Biochemist: A tyrosine ends the chain of our target, the putative mRNA interferase YoeB from an Acidobacteriota bacterium. How does the nanobody meet it?

The target sequence is MSHKNTLSFNHNTQKDPVFQPEFKDDLKYWVKTDRKTAVRVFRLIESVMRDPYQGMGKPVILKSLGSAILSRRITQEHRLVYVVVNDQIVFAQARYLY

The starting nanobody is QVQLVESGGGLVQAGGSLRLSCAASGFTFSSSINYWYRQAPGKEREWVAAIIGSLGVTRYADSVKGRFTISRDNAKNTVYLQMNSLKPEDTAVYYCNVKLRGGPDGRGNYWGQGTQVTVSA

Structure prediction before any mutation:
Amino acid sequence: MSHKNTLSFNHNTQKDPVFQPEFKDDLKYWVKTDRKTAVRVFRLIESVMRDPYQGMGKPVILKSLGSAILSRRITQEHRLVYVVVNDQIVFAQARYLY
Amino acid sequence: QVQLVESGGGLVQAGGSLRLSCAASGFTFSSSINYWYRQAPGKEREWVAAIIGSLGVTRYADSVKGRFTISRDNAKNTVYLQMNSLKPEDTAVYYCNVKLRGGPDGRGNYWGQGTQVTVSA
């Protein structure tokens, strides 16, 4: 059994998360209206921070928007959209399609 | 209705500068992603720059980093592309594009008509 989500320290420095105000509003919306979805969004954030290019929610690079803008599926109607920039991961939205 | 109008293109000598503007109307902007693309004759359209969300995080194609700067004035609903140290290979029609969050059909992808930039040797 491999060490799941524990000390994989051979990566170079982890990137810092930055949450756009719009993303925080989307998260508050889920917390108020659909707790199961809010929990999934938190798990997606954790997955993105672990590896922005692989993991939960079928990561997709949005090629029409530049190669470092990605999405993860929250539901059929909603996506988590984020951007990898230098030493940061910027979380842009957690509602609506993109 | 959302409309985008680019302006500021023209003819300039290599090493010169131009500032493109993209004025938007018909939307309440707070969280969109705004882009510049360009298309040279006989080539596919390519992404140039993006400004993302209300915090204004920027991204650039490698070919323009350090020379071009994207910015946005939310009060005027206008996105800018400052182009410095222009080269003949920057010659293209430049297009503004915006992605709006939300909407009933899940779409909010709008394009301007383009503005020509020509850089002479």

Structural biologist: Every structure and binding outcome here is predicted by a model, not measured. That tyrosine, Y98, touches the binder's I33, Y35 and K99, numbered sequentially rather than by an antibody scheme. CDR2 lies along the target's Q20 to E22 and its strand valines. Each variant is compared with the parent, the best design so far.

Biochemist: What about L100I with G102S, in CDR3?

Structural biologist: L100 has no lasting target contact, and G102 grazes the target's Y96. Predicted binding is reduced. The variant cannot be placed reliably; altered loop shape is possible, but neither change can be singled out.

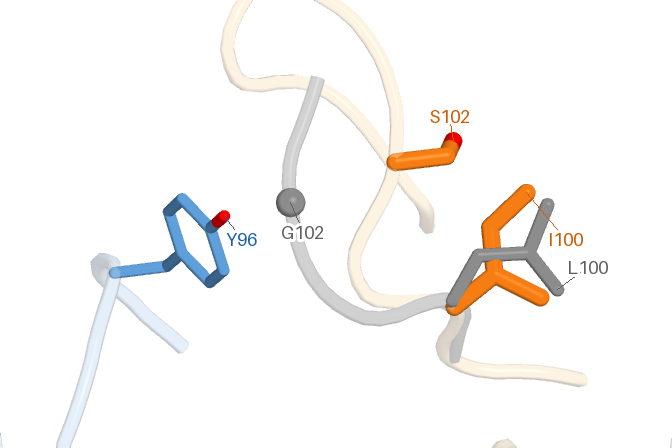
L100I and G102S are overlaid on the parent's pose near Y96, with old side chains gray, new ones orange and target residues blue. Dashes in these pictures mark polar contacts in a single prediction; the text goes by what most predictions agree on, which may be fewer bonds.

Biochemist: And F29L, in CDR1?

Structural biologist: F29 makes no consistent contact with the target. The change is predicted to be neutral. Leucine also stays off the interface, although the binder's R59 picks up the target's V83.

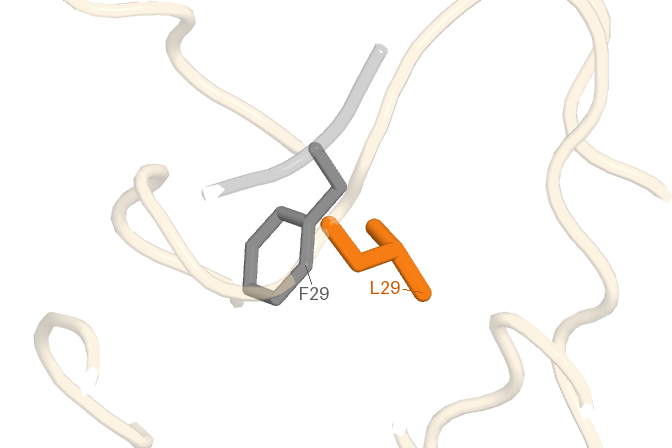
F29L is shown, with no target residue close enough to draw.

Biochemist: What does G106V do in CDR3?

Structural biologist: G106 only brushes the target's L97. Predicted binding is essentially unchanged. Valine finds no stable partner, and small contact gains and losses elsewhere bring no clear advantage.

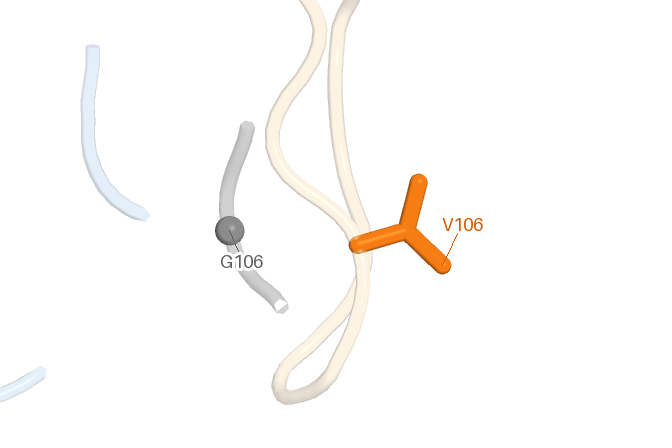
G106V is shown with the parent overlaid on the new pose and no target residue nearby.

Biochemist: How about L55I, in CDR2?

Structural biologist: L55 rests against the target's Q20 and P21, with a backbone hydrogen bond to Q20. The variant is inferior by the score, and its placement is uncertain. Isoleucine branches nearer the backbone, which may fit this turn poorly.

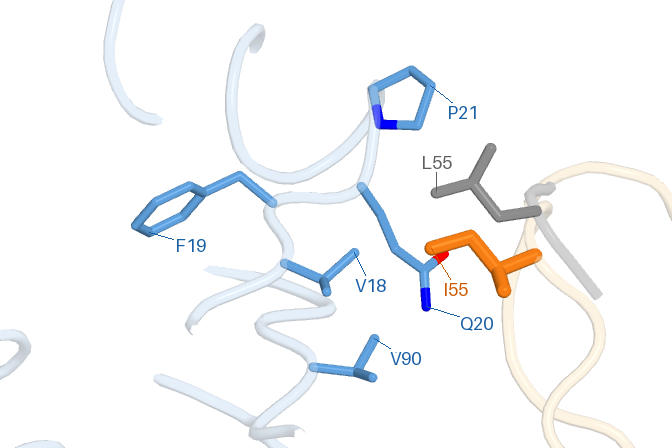
L55I is shown with the target's V18, F19, Q20, P21 and V90.

Biochemist: What happens with R101K, in CDR3?

Structural biologist: R101 forms a salt bridge with the target's helical D26 and leans on E22 and Q93. Predicted binding is greatly reduced, and no dependable pose emerges. Lysine keeps the charge, so arginine's reach and flat, hydrogen-bonding guanidinium group probably matter too.

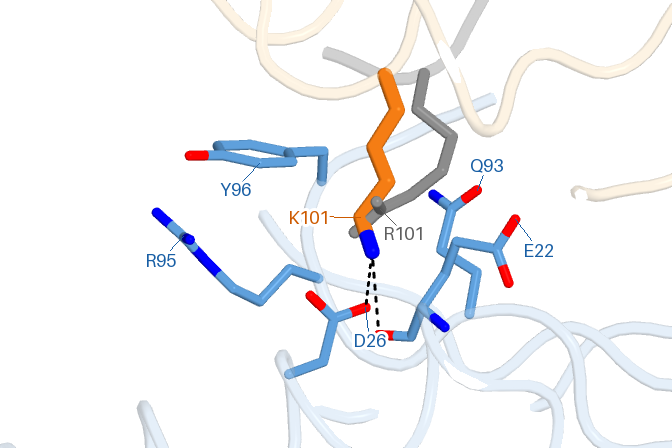
R101K is shown with the target's E22, D26, Q93, R95 and Y96.

Biochemist: And R101Y?

Structural biologist: It replaces the same partner of the target's D26, E22 and Q93. This is predicted to be strongly deleterious, again without a trustworthy pose. Tyrosine is flat but uncharged; the site seems to want arginine's shape and charge together.

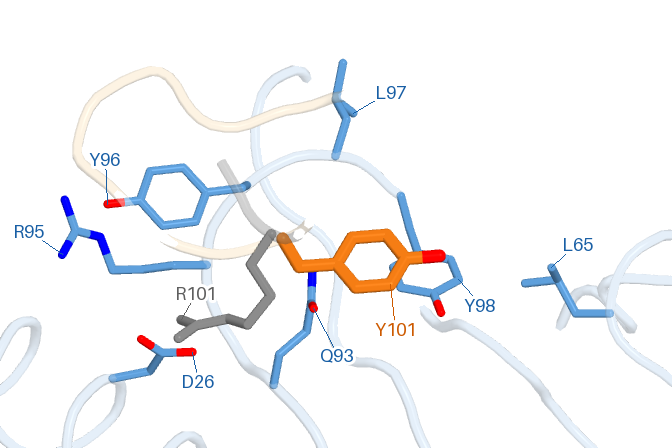
R101Y is overlaid on the parent's pose near target residues including D26, Q93 and Y96.

Biochemist: What about S30R, in CDR1?

Structural biologist: S30 lies at the fringe of the target's E22. Predicted binding stays about level. Arginine hardly reaches E22 either, so a nearby opposite charge does not guarantee a salt bridge.

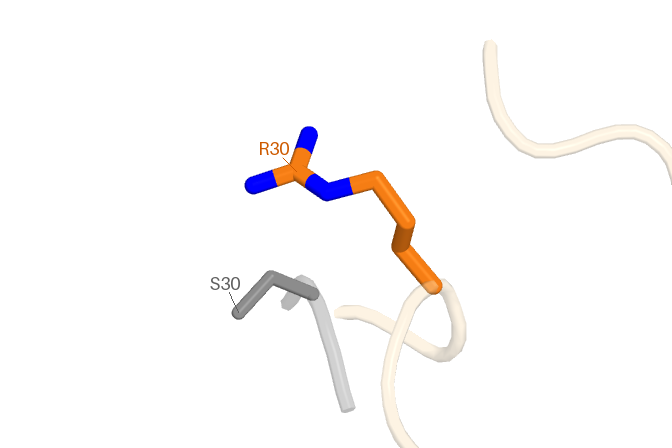
S30R is shown, with no target residue within drawing range.

Biochemist: And I33W, in the same loop?

Structural biologist: I33 sits against the target's Y98. Predicted binding is improved, and this becomes the parent. Tryptophan instead reaches the target's strand residues V81 and A92, probably covering hydrophobic surface that isoleucine cannot. The binder's I52 gains a backbone hydrogen bond to the target's Q20 and R107 bonds to Q93, while S31 and R101 lose some packing.

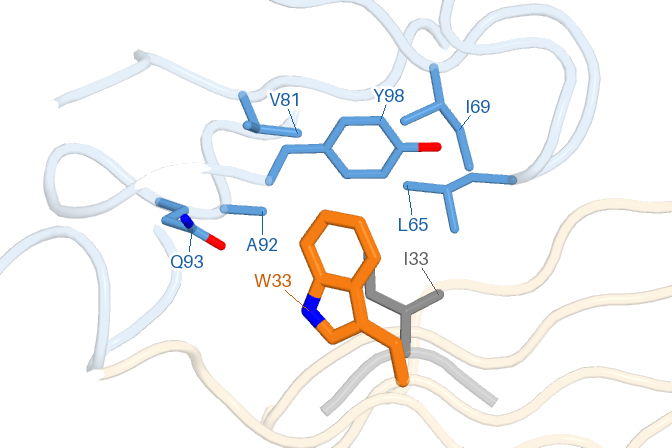
I33W is shown with the target's L65, I69, V81, A92, Q93 and Y98.

Biochemist: How does Y35D with G53Y fare?

Structural biologist: In this parent, Y35 of CDR1 contacts the target's L65, and G53 of CDR2 skims Q20 and E22. The variant is far inferior by the score. The binder shifts, D35 scarcely meets L65, Y53 has no lasting partner, and I52 and S54 lose their backbone bonds to the target's Q20. Either change could be responsible.

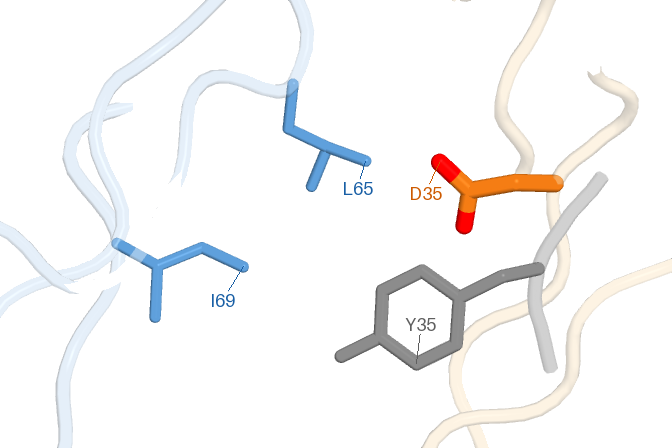
Y35D is shown with the target's L65 and I69.

Biochemist: And G53Y alone?

Structural biologist: The glycine again starts just touching the target's Q20 and E22. Predicted binding is sharply reduced. The pose moves, tyrosine finds no regular contact, and the backbone bonds from I52 and S54 to that target segment disappear. Glycine probably permits a close approach that a ring prevents. This change suffices for a large loss, so Y35D's own effect remains unknown.

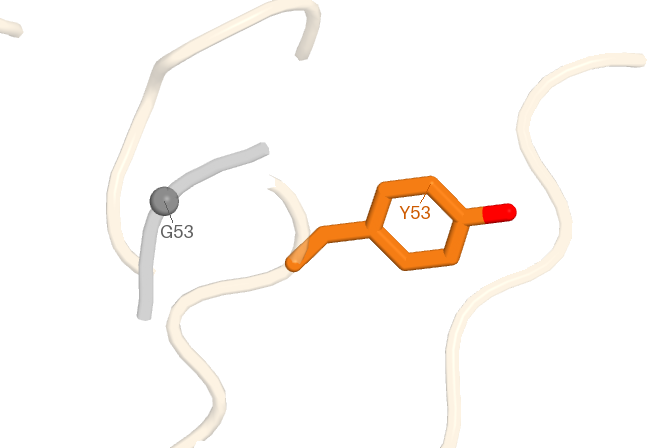
G53Y is shown with the parent overlaid on the new pose and no target residue close by.

Biochemist: What about its neighbour, with I52P?

Structural biologist: I52 has a backbone bond to the target's Q20 and packs against I69. The change is predicted to be deleterious. Proline touches the target's I69 and V83, but the Q20 bond goes, as does S54's backbone bond to E22. Its rigid ring and missing amide hydrogen likely disturb the backbone pairing.

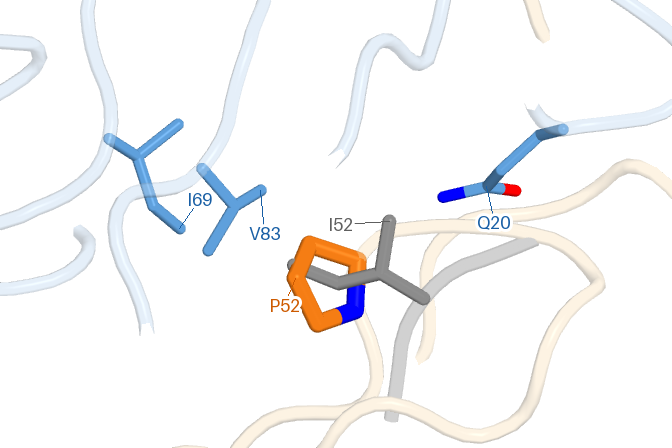
I52P is shown with the target's Q20, I69 and V83.

Biochemist: And R59M, further along CDR2?

Structural biologist: R59 lies against the target's V83. This variant is superior by the score and takes over as parent. Methionine contacts both I69 and V83, and a flexible, uncharged side chain plausibly suits that hydrophobic patch better. The binder's Y35 gains a hydrogen bond to the target's L65 backbone, while W33 loses touch with A92.

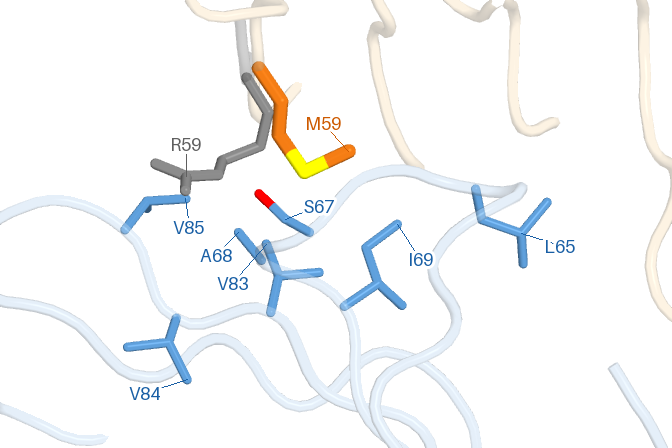
R59M is shown with target residues including I69, V83 and V85.

Biochemist: What comes of W33Y with G102S?

Structural biologist: W33 now covers the target's I69 and V81, while G102 grazes Y96 and L97. Predicted binding is improved, and both changes carry forward. Y33 packs against the target's V81, A92 and Y98 and hydrogen-bonds to Q93. The binder's Y35 trades L65 for packing on K63 and I69 and a bond to Y98. S102 stays marginal, so tyrosine's ring and hydroxyl are the likelier explanation, though the changes are not separated.

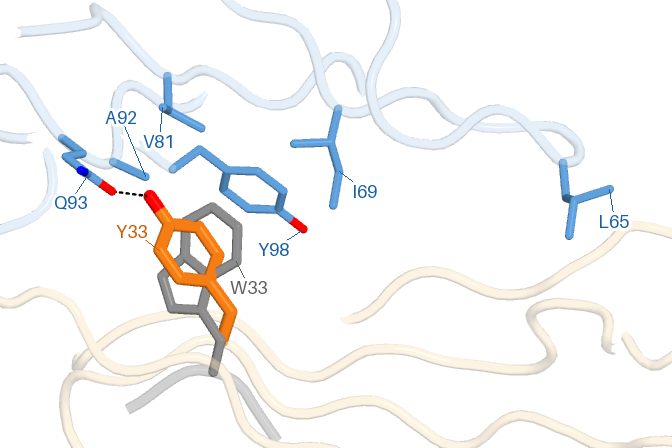
W33Y is shown with the target's L65, I69, V81, A92, Q93 and Y98.

Biochemist: How about V57I, in CDR2?

Structural biologist: V57 touches the target's V90. The change is predicted to be neutral. Isoleucine keeps that contact, and its extra carbon apparently finds little more to cover.

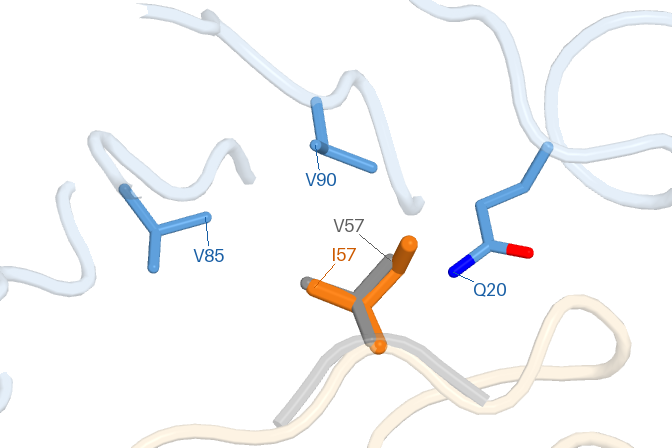
V57I is shown with the target's Q20, V85 and V90.

Biochemist: And Y35M with G103Y?

Structural biologist: Y35 has those contacts with the target's K63, I69 and Y98, while G103 in CDR3 brushes Y96. Predicted binding is about unchanged, so the parent stays. M35 settles against the target's L65 instead, and Y103 remains peripheral. New hydrophobic packing may offset the lost contacts, but the pair obscures individual effects.

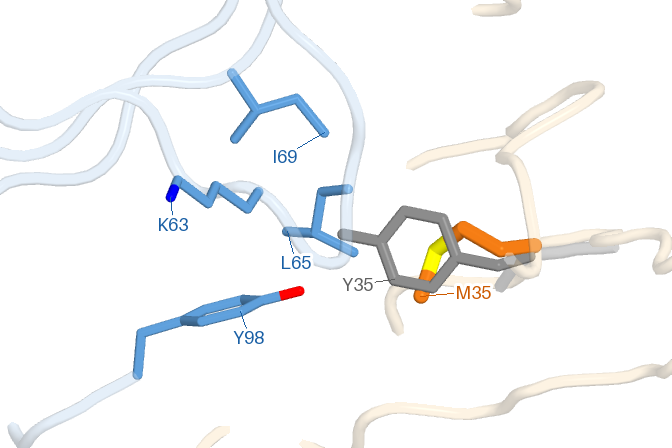
Y35M is shown with the target's K63, L65, I69 and Y98.

Biochemist: What does Y33A do?

Structural biologist: Y33 spans the target's V81, A92 and Y98 and bonds to Q93. Predicted binding is heavily reduced. Alanine only grazes Q93, the binder moves, and its framework W47 leaves the target's L65. A methyl group presumably cannot fill the space.

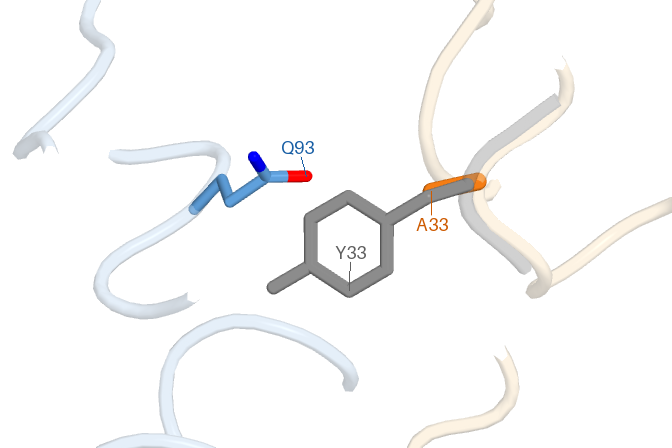
Y33A is shown near the target's Q93, with the parent overlaid on the new pose.

Biochemist: And Y33I, restoring the starting residue?

Structural biologist: It replaces the same ring, with its packing and its bond to the target's Q93. By the score, this is much inferior. Isoleucine retains only Y98, and the binder's I52 loses the target's I69. Hydrophobicity alone seems insufficient without an aromatic residue's reach.

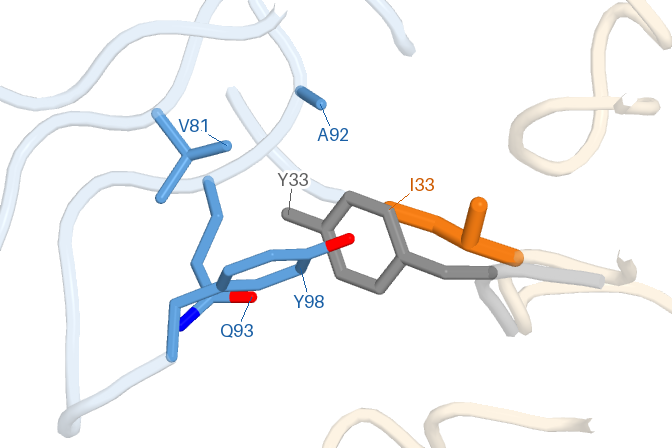
Y33I is shown with the target's V81, A92, Q93 and Y98.

Biochemist: What about S54L with V57Q?

Structural biologist: S54 has backbone bonds to the target's Q20 and E22 and a side-chain bond to E22; V57 meets V90. The pair is predicted to be deleterious. L54 keeps the backbone bonds and packs against P21 and E22, while Q57 keeps V90 and bonds to Q20. Losing serine's hydroxyl or placing a polar group beside V90 may outweigh those additions.

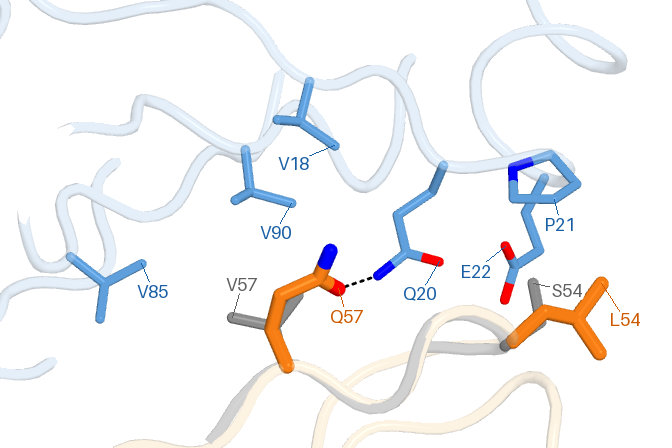
S54L and V57Q are shown with target residues including Q20, P21, E22 and V90.

Biochemist: And I52V?

Structural biologist: I52 contributes its backbone bond to the target's Q20 and packing against I69. Predicted binding is much the same. Valine loses I69 but keeps the bond, which, taken with the proline result, suggests the backbone matters more here.

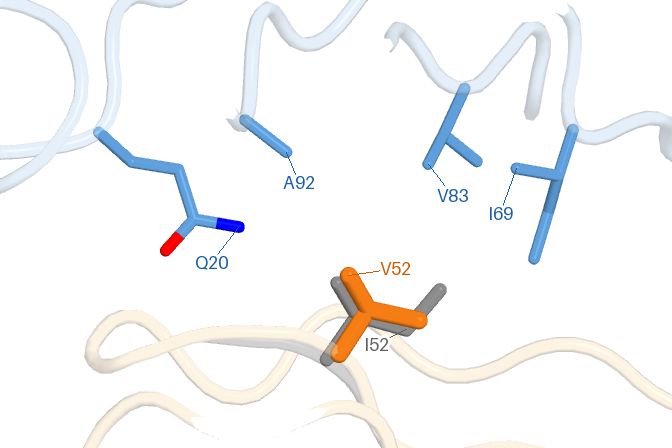
I52V is shown with the target's Q20, I69, V83 and A92.

Biochemist: Which design is best overall?

Structural biologist: The one carrying I33Y, R59M and G102S. It is far superior to the start by the score, with a confidently modelled interface.

Its sequence is QVQLVESGGGLVQAGGSLRLSCAASGFTFSSSYNYWYRQAPGKEREWVAAIIGSLGVTMYADSVKGRFTISRDNAKNTVYLQMNSLKPEDTAVYYCNVKLRSGPDGRGNYWGQGTQVTVSA

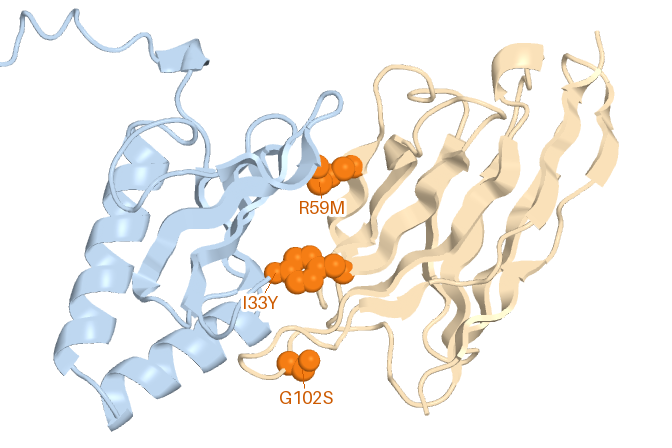
The final complex shows the target in pale blue, the binder in pale orange and the changed side chains as orange spheres.

Biochemist: So what does this target want from a binder?

Structural biologist: The predictions favor an aromatic residue at binder position 33, with tyrosine covering the target's V81, A92 and Y98 and bonding to Q93. They favor methionine at 59 against the hydrophobic patch around I69 and V83, and arginine at 101 opposite D26. CDR2 does best keeping its backbone bonds to the target's Q20 and E22, with glycine at 53, leucine at 55 and probably serine at 54. Binder positions 52 and 57 accept valine or isoleucine, and the changes tried at 29, 30 and 106 make little difference.

The predictions argue against proline at 52, bulk at 53, isoleucine at 55, alanine or isoleucine at 33, and replacing R101, even with another positive charge.